# Designing a minibinder against the E9imm peptide

The target is the E9imm peptide from Streptomyces.

Target sequence: MGARDHTRDQLVELVRTIMAQHGTEEEVDRLVEILEASVPHPRVLNLIYHPDMEGFADGLTAEEVVDTALSYTPFAL

Starting binder: SESIAEIMLKKVFEALKEFVKKYGSEDDLKLLERKYEEAKEKIKEYPEIGGPKNEEEMSKTKRKLMYNFLDAFAIQFLKELKRRSLQ

A model of the two together, with the target as the first chain:
């Protein structure tokens, strides 16, 4: 893994902002693009909007989303 | 009428169904059908996942979420198939 542009705390704030659904669609789109580029998880939006599709029984906090997204391994299938 | 997401979900389901018909059991087909009905229900609960009828009206984030949803549907089914084959 190369260095990322964002720290864990910055990613948590980014996810928290997305979850709060503040701003226009274009503003949210921009934040989502940053998030997707910053984590290895290929379905990070599911962790926010459909955690059950990713195997979680309950909704995730912003911290849980970021930690899950950063720890993703592509061999878990 | 069906949303774009519902149309695409059906396409993924039909492809998996053809695979199961060739290589799986009747129980595997029943599992796939249950997973498909569950996914259809989730789309109805969240109309924003369904989006407009064509991609030109769908925001980038809604389109990305649609593809995330479809991919997870296929992966959850395939994971369950693998789990059942190991029993």
């Amino acid at each position: 893994m190369g260095a990322r542009d964002h720290t864990r705390d910055q990613l948590v704030e980014l996810v928290r902002t997305i979850m709060a659904q503040h701003g226009t669609e274009e503003e949210v789109d921009r934040l989502v693009e940053i998030l997707e580029a910053s984590v290895p998880h290929p379905r990070v939006l599911n962790l926010i909007y459909h955690p059950d599709m990713e195997g979680f029984a309950d909704g995730l906090t912003a911290e849980e989303v970021v930690d899950t997204a950063l720890s993703y391994t592509p061999f878990a299938l | 009428s069906e949303s774009i997401a519902e149309i695409m979900l059906k396409k993924v389901f039909e492809a998996l169904k053809e695979f199961v018909k060739k290589y799986g059991s009747e129980d595997d087909l029943k599992l796939l059908e249950r997973k498909y009905e569950e996914a259809k229900e989730k789309i109805k609960e969240y109309p924003e996942i369904g989006g407009p009828k064509n991609e030109e009206e769908m925001s980038k984030t809604k389109r990305k979420l649609m593809y995330n949803f479809l991919d997870a549907f296929a992966i959850q089914f395939l994971k369950e198939l693998k789990r059942r084959s190991l029993q």

All structures and outcomes here are computed by a structural model, and none has been verified by measurement.

## 1. Lys35Tyr

Is the Lys35Tyr variant predicted to be a stronger binder than the starting design? Yes, stronger, and it becomes the baseline. Neither side chain at this helix 2 position steadily touches the target, so the effect is probably indirect. Elsewhere, binder Tyr46 gains a hydrogen bond to target Asp52 and contact with target Met53, while binder Phe69 leaves target His50.

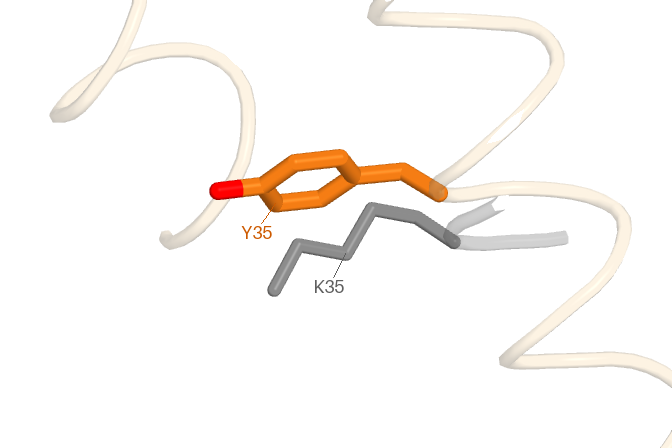
Lys35Tyr, with the old side chain gray and the new one orange; target residues, blue in close-ups, are too distant to appear here. In every panel, a dashed line is a polar contact in that particular model; the text goes by what most predictions agree on, which may be fewer bonds.

## 2. Leu65Ile + Asn68Lys + Phe69Ser

Is this variant predicted to bind the target more strongly? No, it appears to bind far more weakly. In the baseline, these helix 4 residues cover a broad patch: Leu65 rests on target Leu45, Tyr49 and His50, Asn68 hydrogen-bonds to target Leu45 and Asn46, and Phe69 meets target Met53. The variant cannot be placed reliably, and no single change can be blamed.

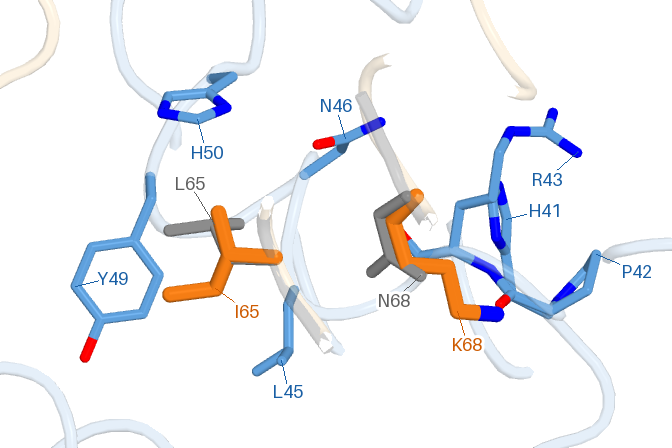
Asn68Lys and Leu65Ile, overlaid on the baseline pose near target Leu45, Asn46, Tyr49 and His50.

## 3. Lys10Glu

Is the interaction likely to be reinforced by Lys10Glu? No, it is predicted to stay about the same, so the baseline keeps lysine. Neither residue steadily contacts the target from helix 1, which may explain why reversing the charge matters little.

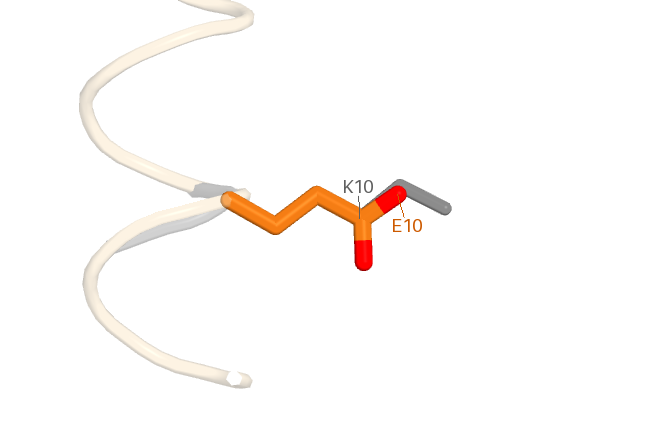
Lys10Glu, with no target residue nearby.

## 4. Glu48Gly + Asp71Glu + Ala72Asn

What do these changes do to predicted affinity? They raise it, and all three enter the baseline. Binder position 48 stops grazing target Tyr49 and His50, position 71 leaves target Arg43, and position 72 stays against target Met53. Other contacts shift: binder Lys62 gains a salt bridge to target Glu25, and binder Lys60 a backbone hydrogen bond to target Asp29, while binder Asn68 loses one to target Asn46. This design alone cannot show which change helps.

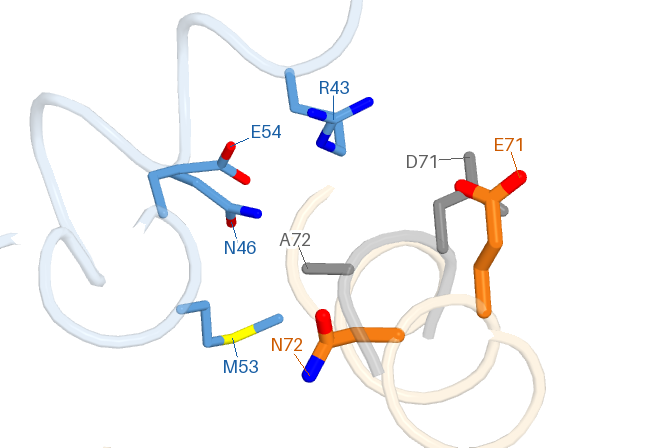
Ala72Asn and Asp71Glu beside target Arg43, Asn46 and Met53.

## 5. Lys60Glu + Leu65Ile

Is this variant expected to be a stronger binder than the baseline? No, far weaker, with no dependable binding position. Binder Lys60 pairs with target Glu33 and lies against target Asp29, so glutamate there would probably be repelled. Isoleucine, branching nearer the backbone, may also fit leucine's site poorly.

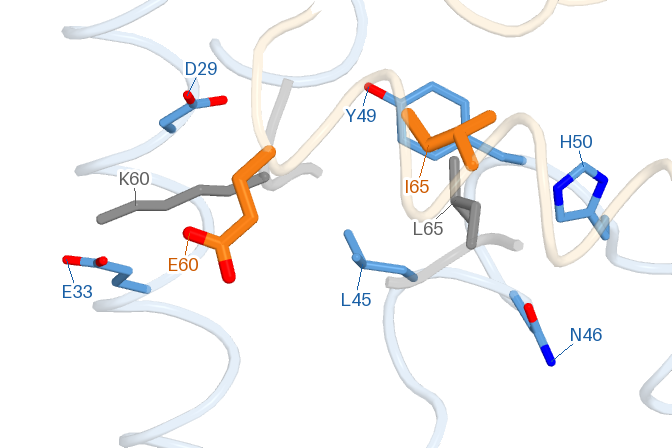
Leu65Ile and Lys60Glu with target Asp29, Glu33, Leu45 and Tyr49.

## 6. Ser59His + Thr61Met + Leu65Lys

Is this design predicted to bind more strongly? No, much more weakly, and its placement is uncertain. In the baseline, binder Ser59 touches target Glu25, and binder Thr61 hydrogen-bonds to target Asp29. Methionine lacks threonine's hydroxyl, and lysine brings charge into leucine's largely nonpolar site; either could contribute.

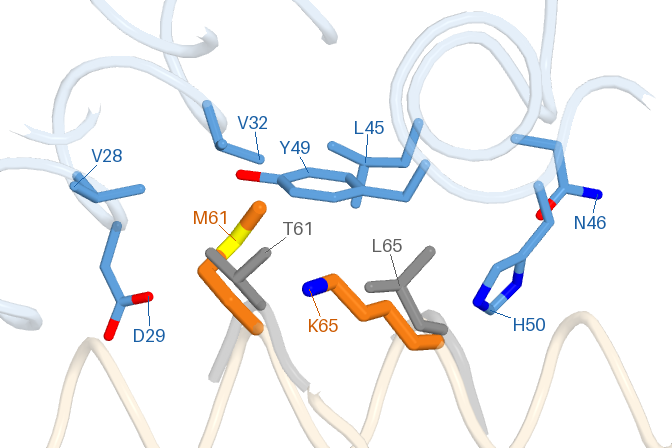
Thr61Met and Leu65Lys, overlaid on the baseline pose near target Asp29, Leu45 and Tyr49.

## 7. Pro52Tyr + Asn72Ala

Are these changes likely to reinforce the interaction? No, the model leaves it about as it is, and neither is kept. Binder loop position 52 has no steady target contact either way. Alanine at 72 touches target Met53 just as asparagine does, suggesting that the amide is dispensable.

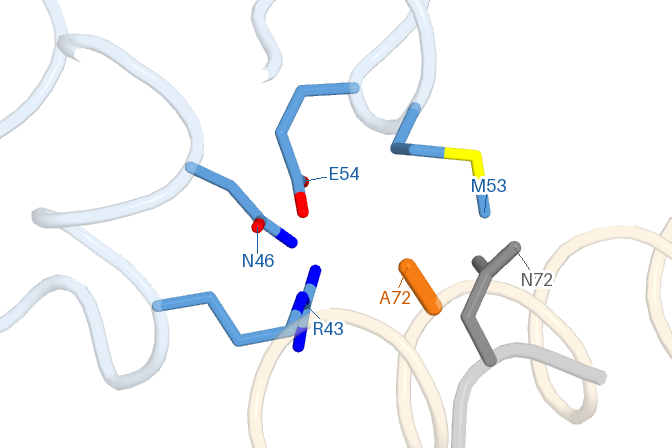
Asn72Ala near target Arg43, Asn46 and Met53.

## 8. Leu65Met + Lys79His

What does this pair do to computed affinity? It lowers it sharply, leaving no convincing bound arrangement. Binder Lys79 has no steady target contact, so suspicion falls on replacing the branched Leu65 with flexible methionine, although that change is not isolated.

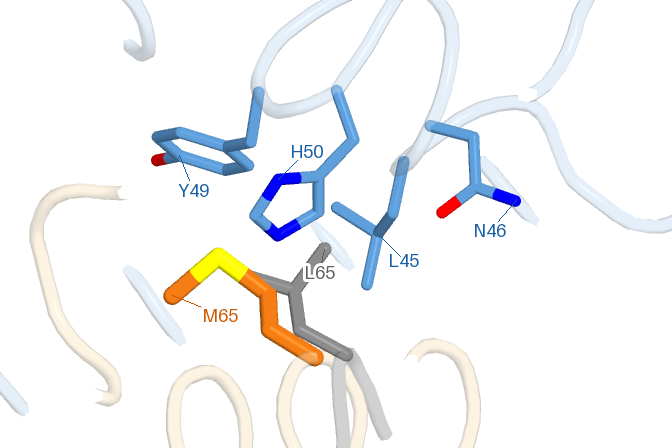
Leu65Met with target Leu45, Asn46, Tyr49 and His50.

## 9. Tyr46His

Is the Tyr46His variant modelled as a stronger binder? No, far weaker, and it finds no reliable placement. From a binder loop, Tyr46 lies against target His50, Asp52 and Met53 and hydrogen-bonds to that aspartate. Histidine is also aromatic, but is probably too short to do both jobs.

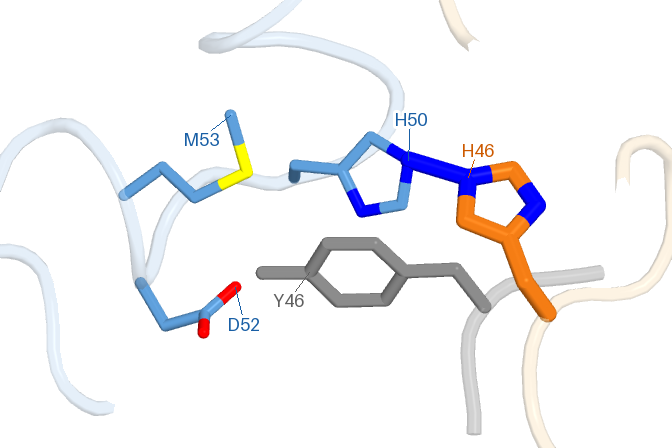
Tyr46His beside target His50, Asp52 and Met53.

## 10. Lys42Arg

Is the Lys42Arg variant predicted to bind more strongly? No, it appears comparable, and lysine stays. Both residues form a salt bridge from binder helix 2 to target Asp52, so either positive side chain seems to serve.

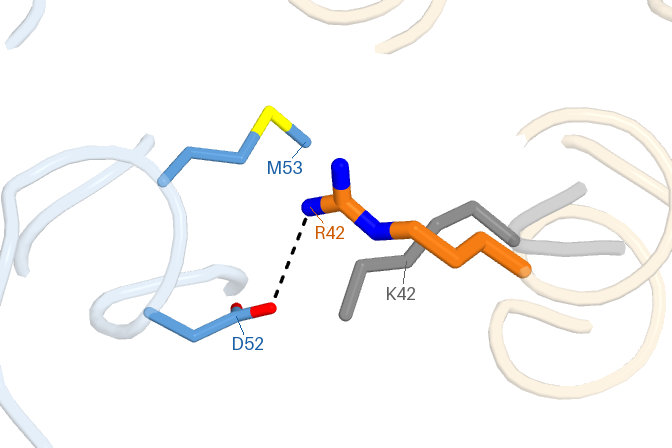
Lys42Arg with target Asp52 and Met53.

## 11. Ser59Gln + Lys62Tyr

Is the interaction likely to be reinforced by this pair? No, it is predicted to be badly undermined, with no clear docking position. Binder Ser59 and Lys62 both meet target Glu25, the lysine through a salt bridge. Tyrosine cannot supply that charge, and the longer glutamine may crowd the site.

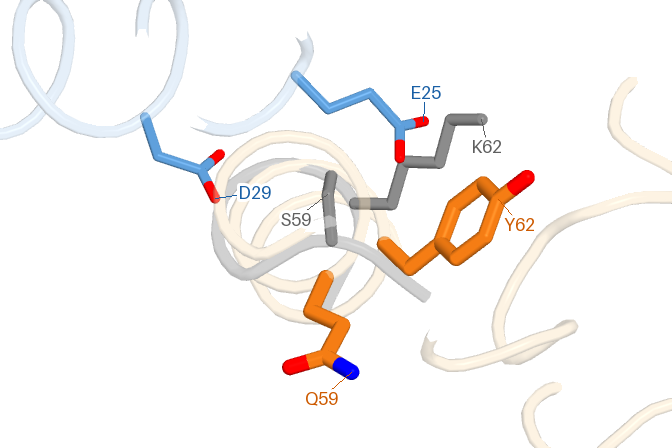
Ser59Gln and Lys62Tyr, overlaid on the baseline pose near target Glu25 and Asp29.

## 12. Gly48Glu

What does Gly48Glu do to predicted affinity? It raises it, returning the original glutamate to the baseline. Where glycine has no steady contact, Glu48 reaches from binder helix 3 to rest on target Tyr49. Binder Asn68 also gains a hydrogen bond to target Asn46. The gain in design 4 therefore probably comes from its other changes.

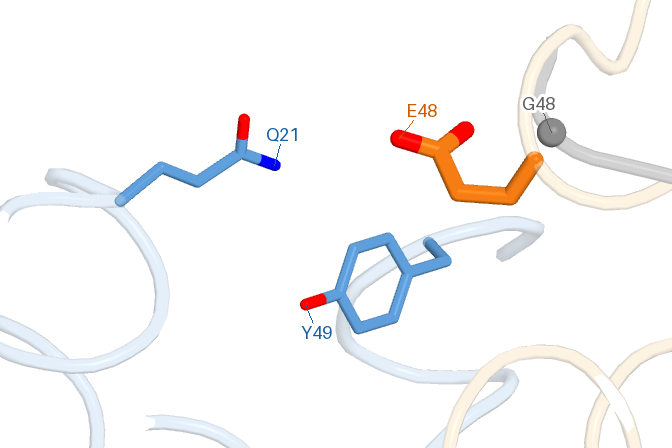
Gly48Glu with target Gln21 and Tyr49.

## 13. Tyr46Lys + Lys60Pro + Asn68Gln

Is this variant expected to be a stronger binder? No, far weaker, and the model cannot settle on a complex. The binder loses the Tyr46 ring beside target His50 and the Lys60 charge facing target Glu33, while the amide meeting target Asn46 moves onto a longer chain. Proline might also disturb helix 4, but these effects cannot be separated.

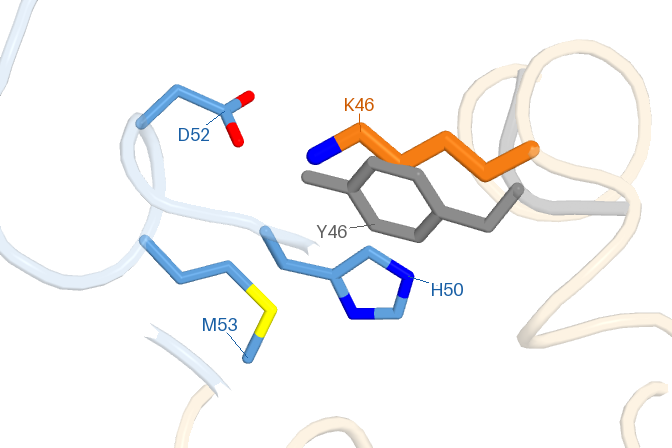
Tyr46Lys, overlaid on the baseline pose near target His50, Asp52 and Met53.

## 14. Leu65Tyr

Is the Leu65Tyr variant predicted to bind more strongly? No, it appears to bind far more weakly. Replacing binder Leu65 alone is enough to lose a credible complex. The site formed by target Leu45, Tyr49 and His50 seems to need leucine's shape, which would also fit the earlier losses involving isoleucine, lysine and methionine.

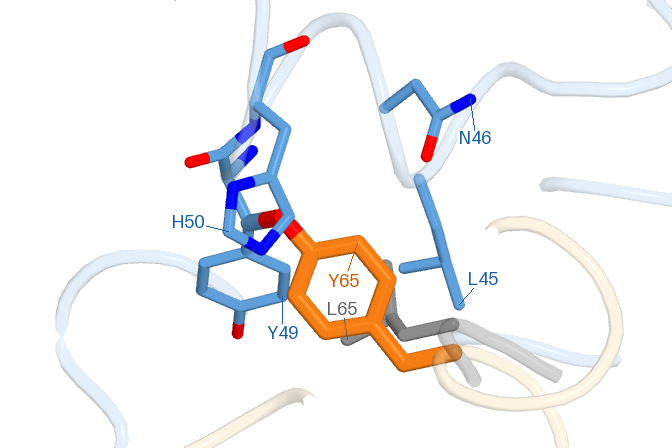
Leu65Tyr among target Leu45, Asn46, Tyr49 and His50.

## 15. Lys60Gly + Leu65Phe + Asn72Thr

Are these changes likely to reinforce the interaction? No, the modelled interaction is severely undermined and its geometry uncertain. Glycine removes the charge that pairs with target Glu33, and threonine alters a side chain touching target Met53. Phenylalanine, like tyrosine, may be too bulky for leucine's site, though its share is unknown.

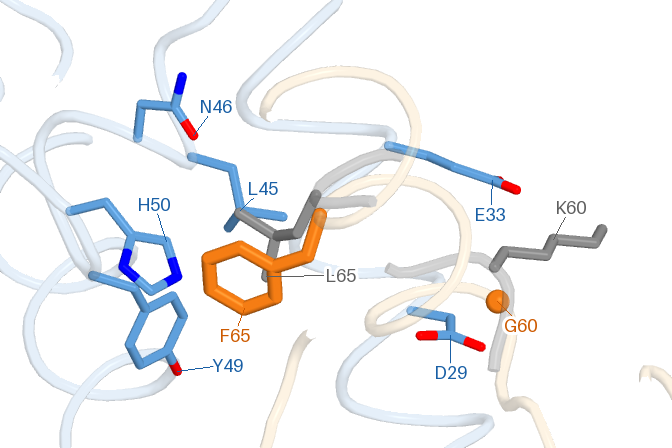
Leu65Phe and Lys60Gly with target Asp29, Glu33, Leu45 and Tyr49.

## 16. Tyr46Thr + Glu48Arg + Asn68His

What do these changes do to expected affinity? They lower it greatly, and no trustworthy placement emerges. Threonine probably cannot match tyrosine's reach to target Asp52, arginine reverses the charge beside target Tyr49, and histidine replaces the amide at target Asn46. Any of them could contribute.

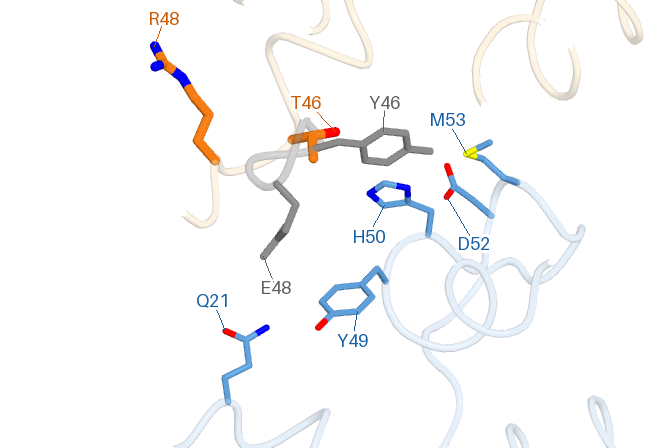
Tyr46Thr and Glu48Arg, overlaid on the baseline pose near target Tyr49, His50, Asp52 and Met53.

## 17. Asn68Trp

Is the Asn68Trp variant predicted to be a stronger binder? No, far weaker, with no well-defined complex. Binder Asn68 sits against target Asn46 and hydrogen-bonds to it. Tryptophan's large double ring probably cannot fit where that small amide does.

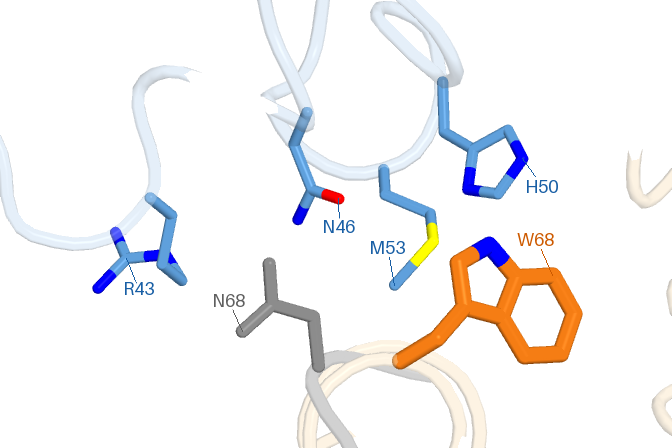
Asn68Trp, overlaid on the baseline pose near target Arg43, Asn46, His50 and Met53.

## 18. Gly51Tyr + Lys79Ser

Is this variant predicted to bind more strongly? Yes, it appears to, and both changes are kept. Neither binder position, 51 in helix 3 or 79 in helix 4, steadily touches the target before or after, so the contacts do not explain the gain.

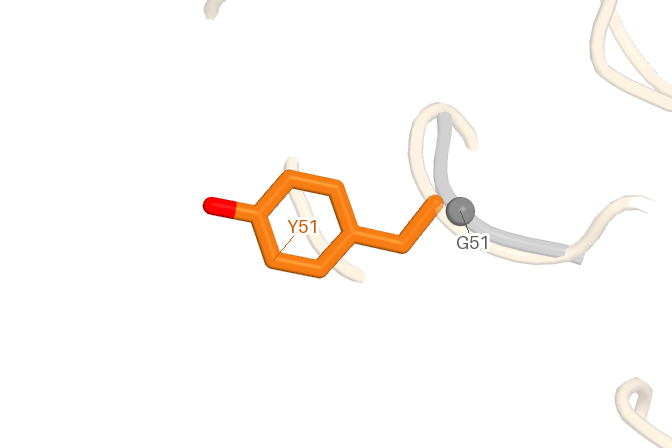
Gly51Tyr, with no target residue close enough to show.

## What this target wants

The best design carries Lys35Tyr + Gly51Tyr + Asp71Glu + Ala72Asn + Lys79Ser and is predicted to bind far more strongly than the start.

Final binder: SESIAEIMLKKVFEALKEFVKKYGSEDDLKLLERYYEEAKEKIKEYPEIGYPKNEEEMSKTKRKLMYNFLENFAIQFLSELKRRSLQ

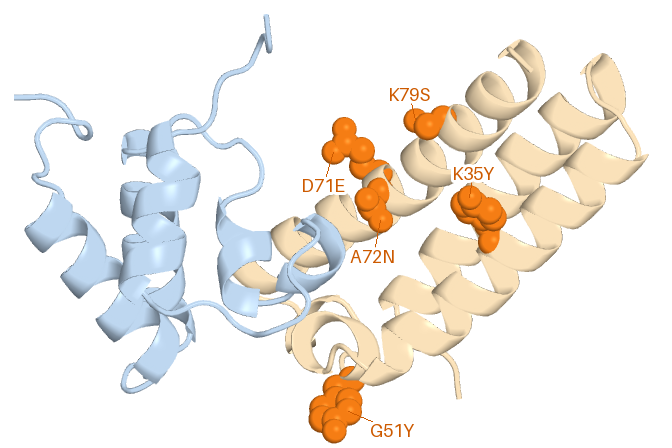
The final complex, with the target pale blue, the binder pale orange and side chains that differ from the start as orange spheres.

The predictions favor an interface built on binder helix 4, with leucine at 65 against target Leu45, Tyr49 and His50, and a compact asparagine at 68 against target Asn46. Binder Phe69 and a small residue at 72, alanine or asparagine, cover target Met53. Outside that helix, they favor tyrosine at 46 for target His50, Asp52 and Met53, and glutamate over glycine at 48 for target Tyr49.

Around this core, the favored designs answer the target's acidic residues with positive charge: lysine or arginine at binder position 42 for target Asp52, and lysines at 60, 62 and 64 for target Glu33, Glu25 and Glu36, respectively. Binder Thr61 adds hydrogen bonds to target Asp29.

The predictions argue against replacing binder Leu65 or Tyr46 or putting bulk at 68. They also discourage removing the lysines at 60 and 62, although that evidence comes only from combined changes. The modelled gains come from leaving the core intact and changing positions at its edge or beyond it.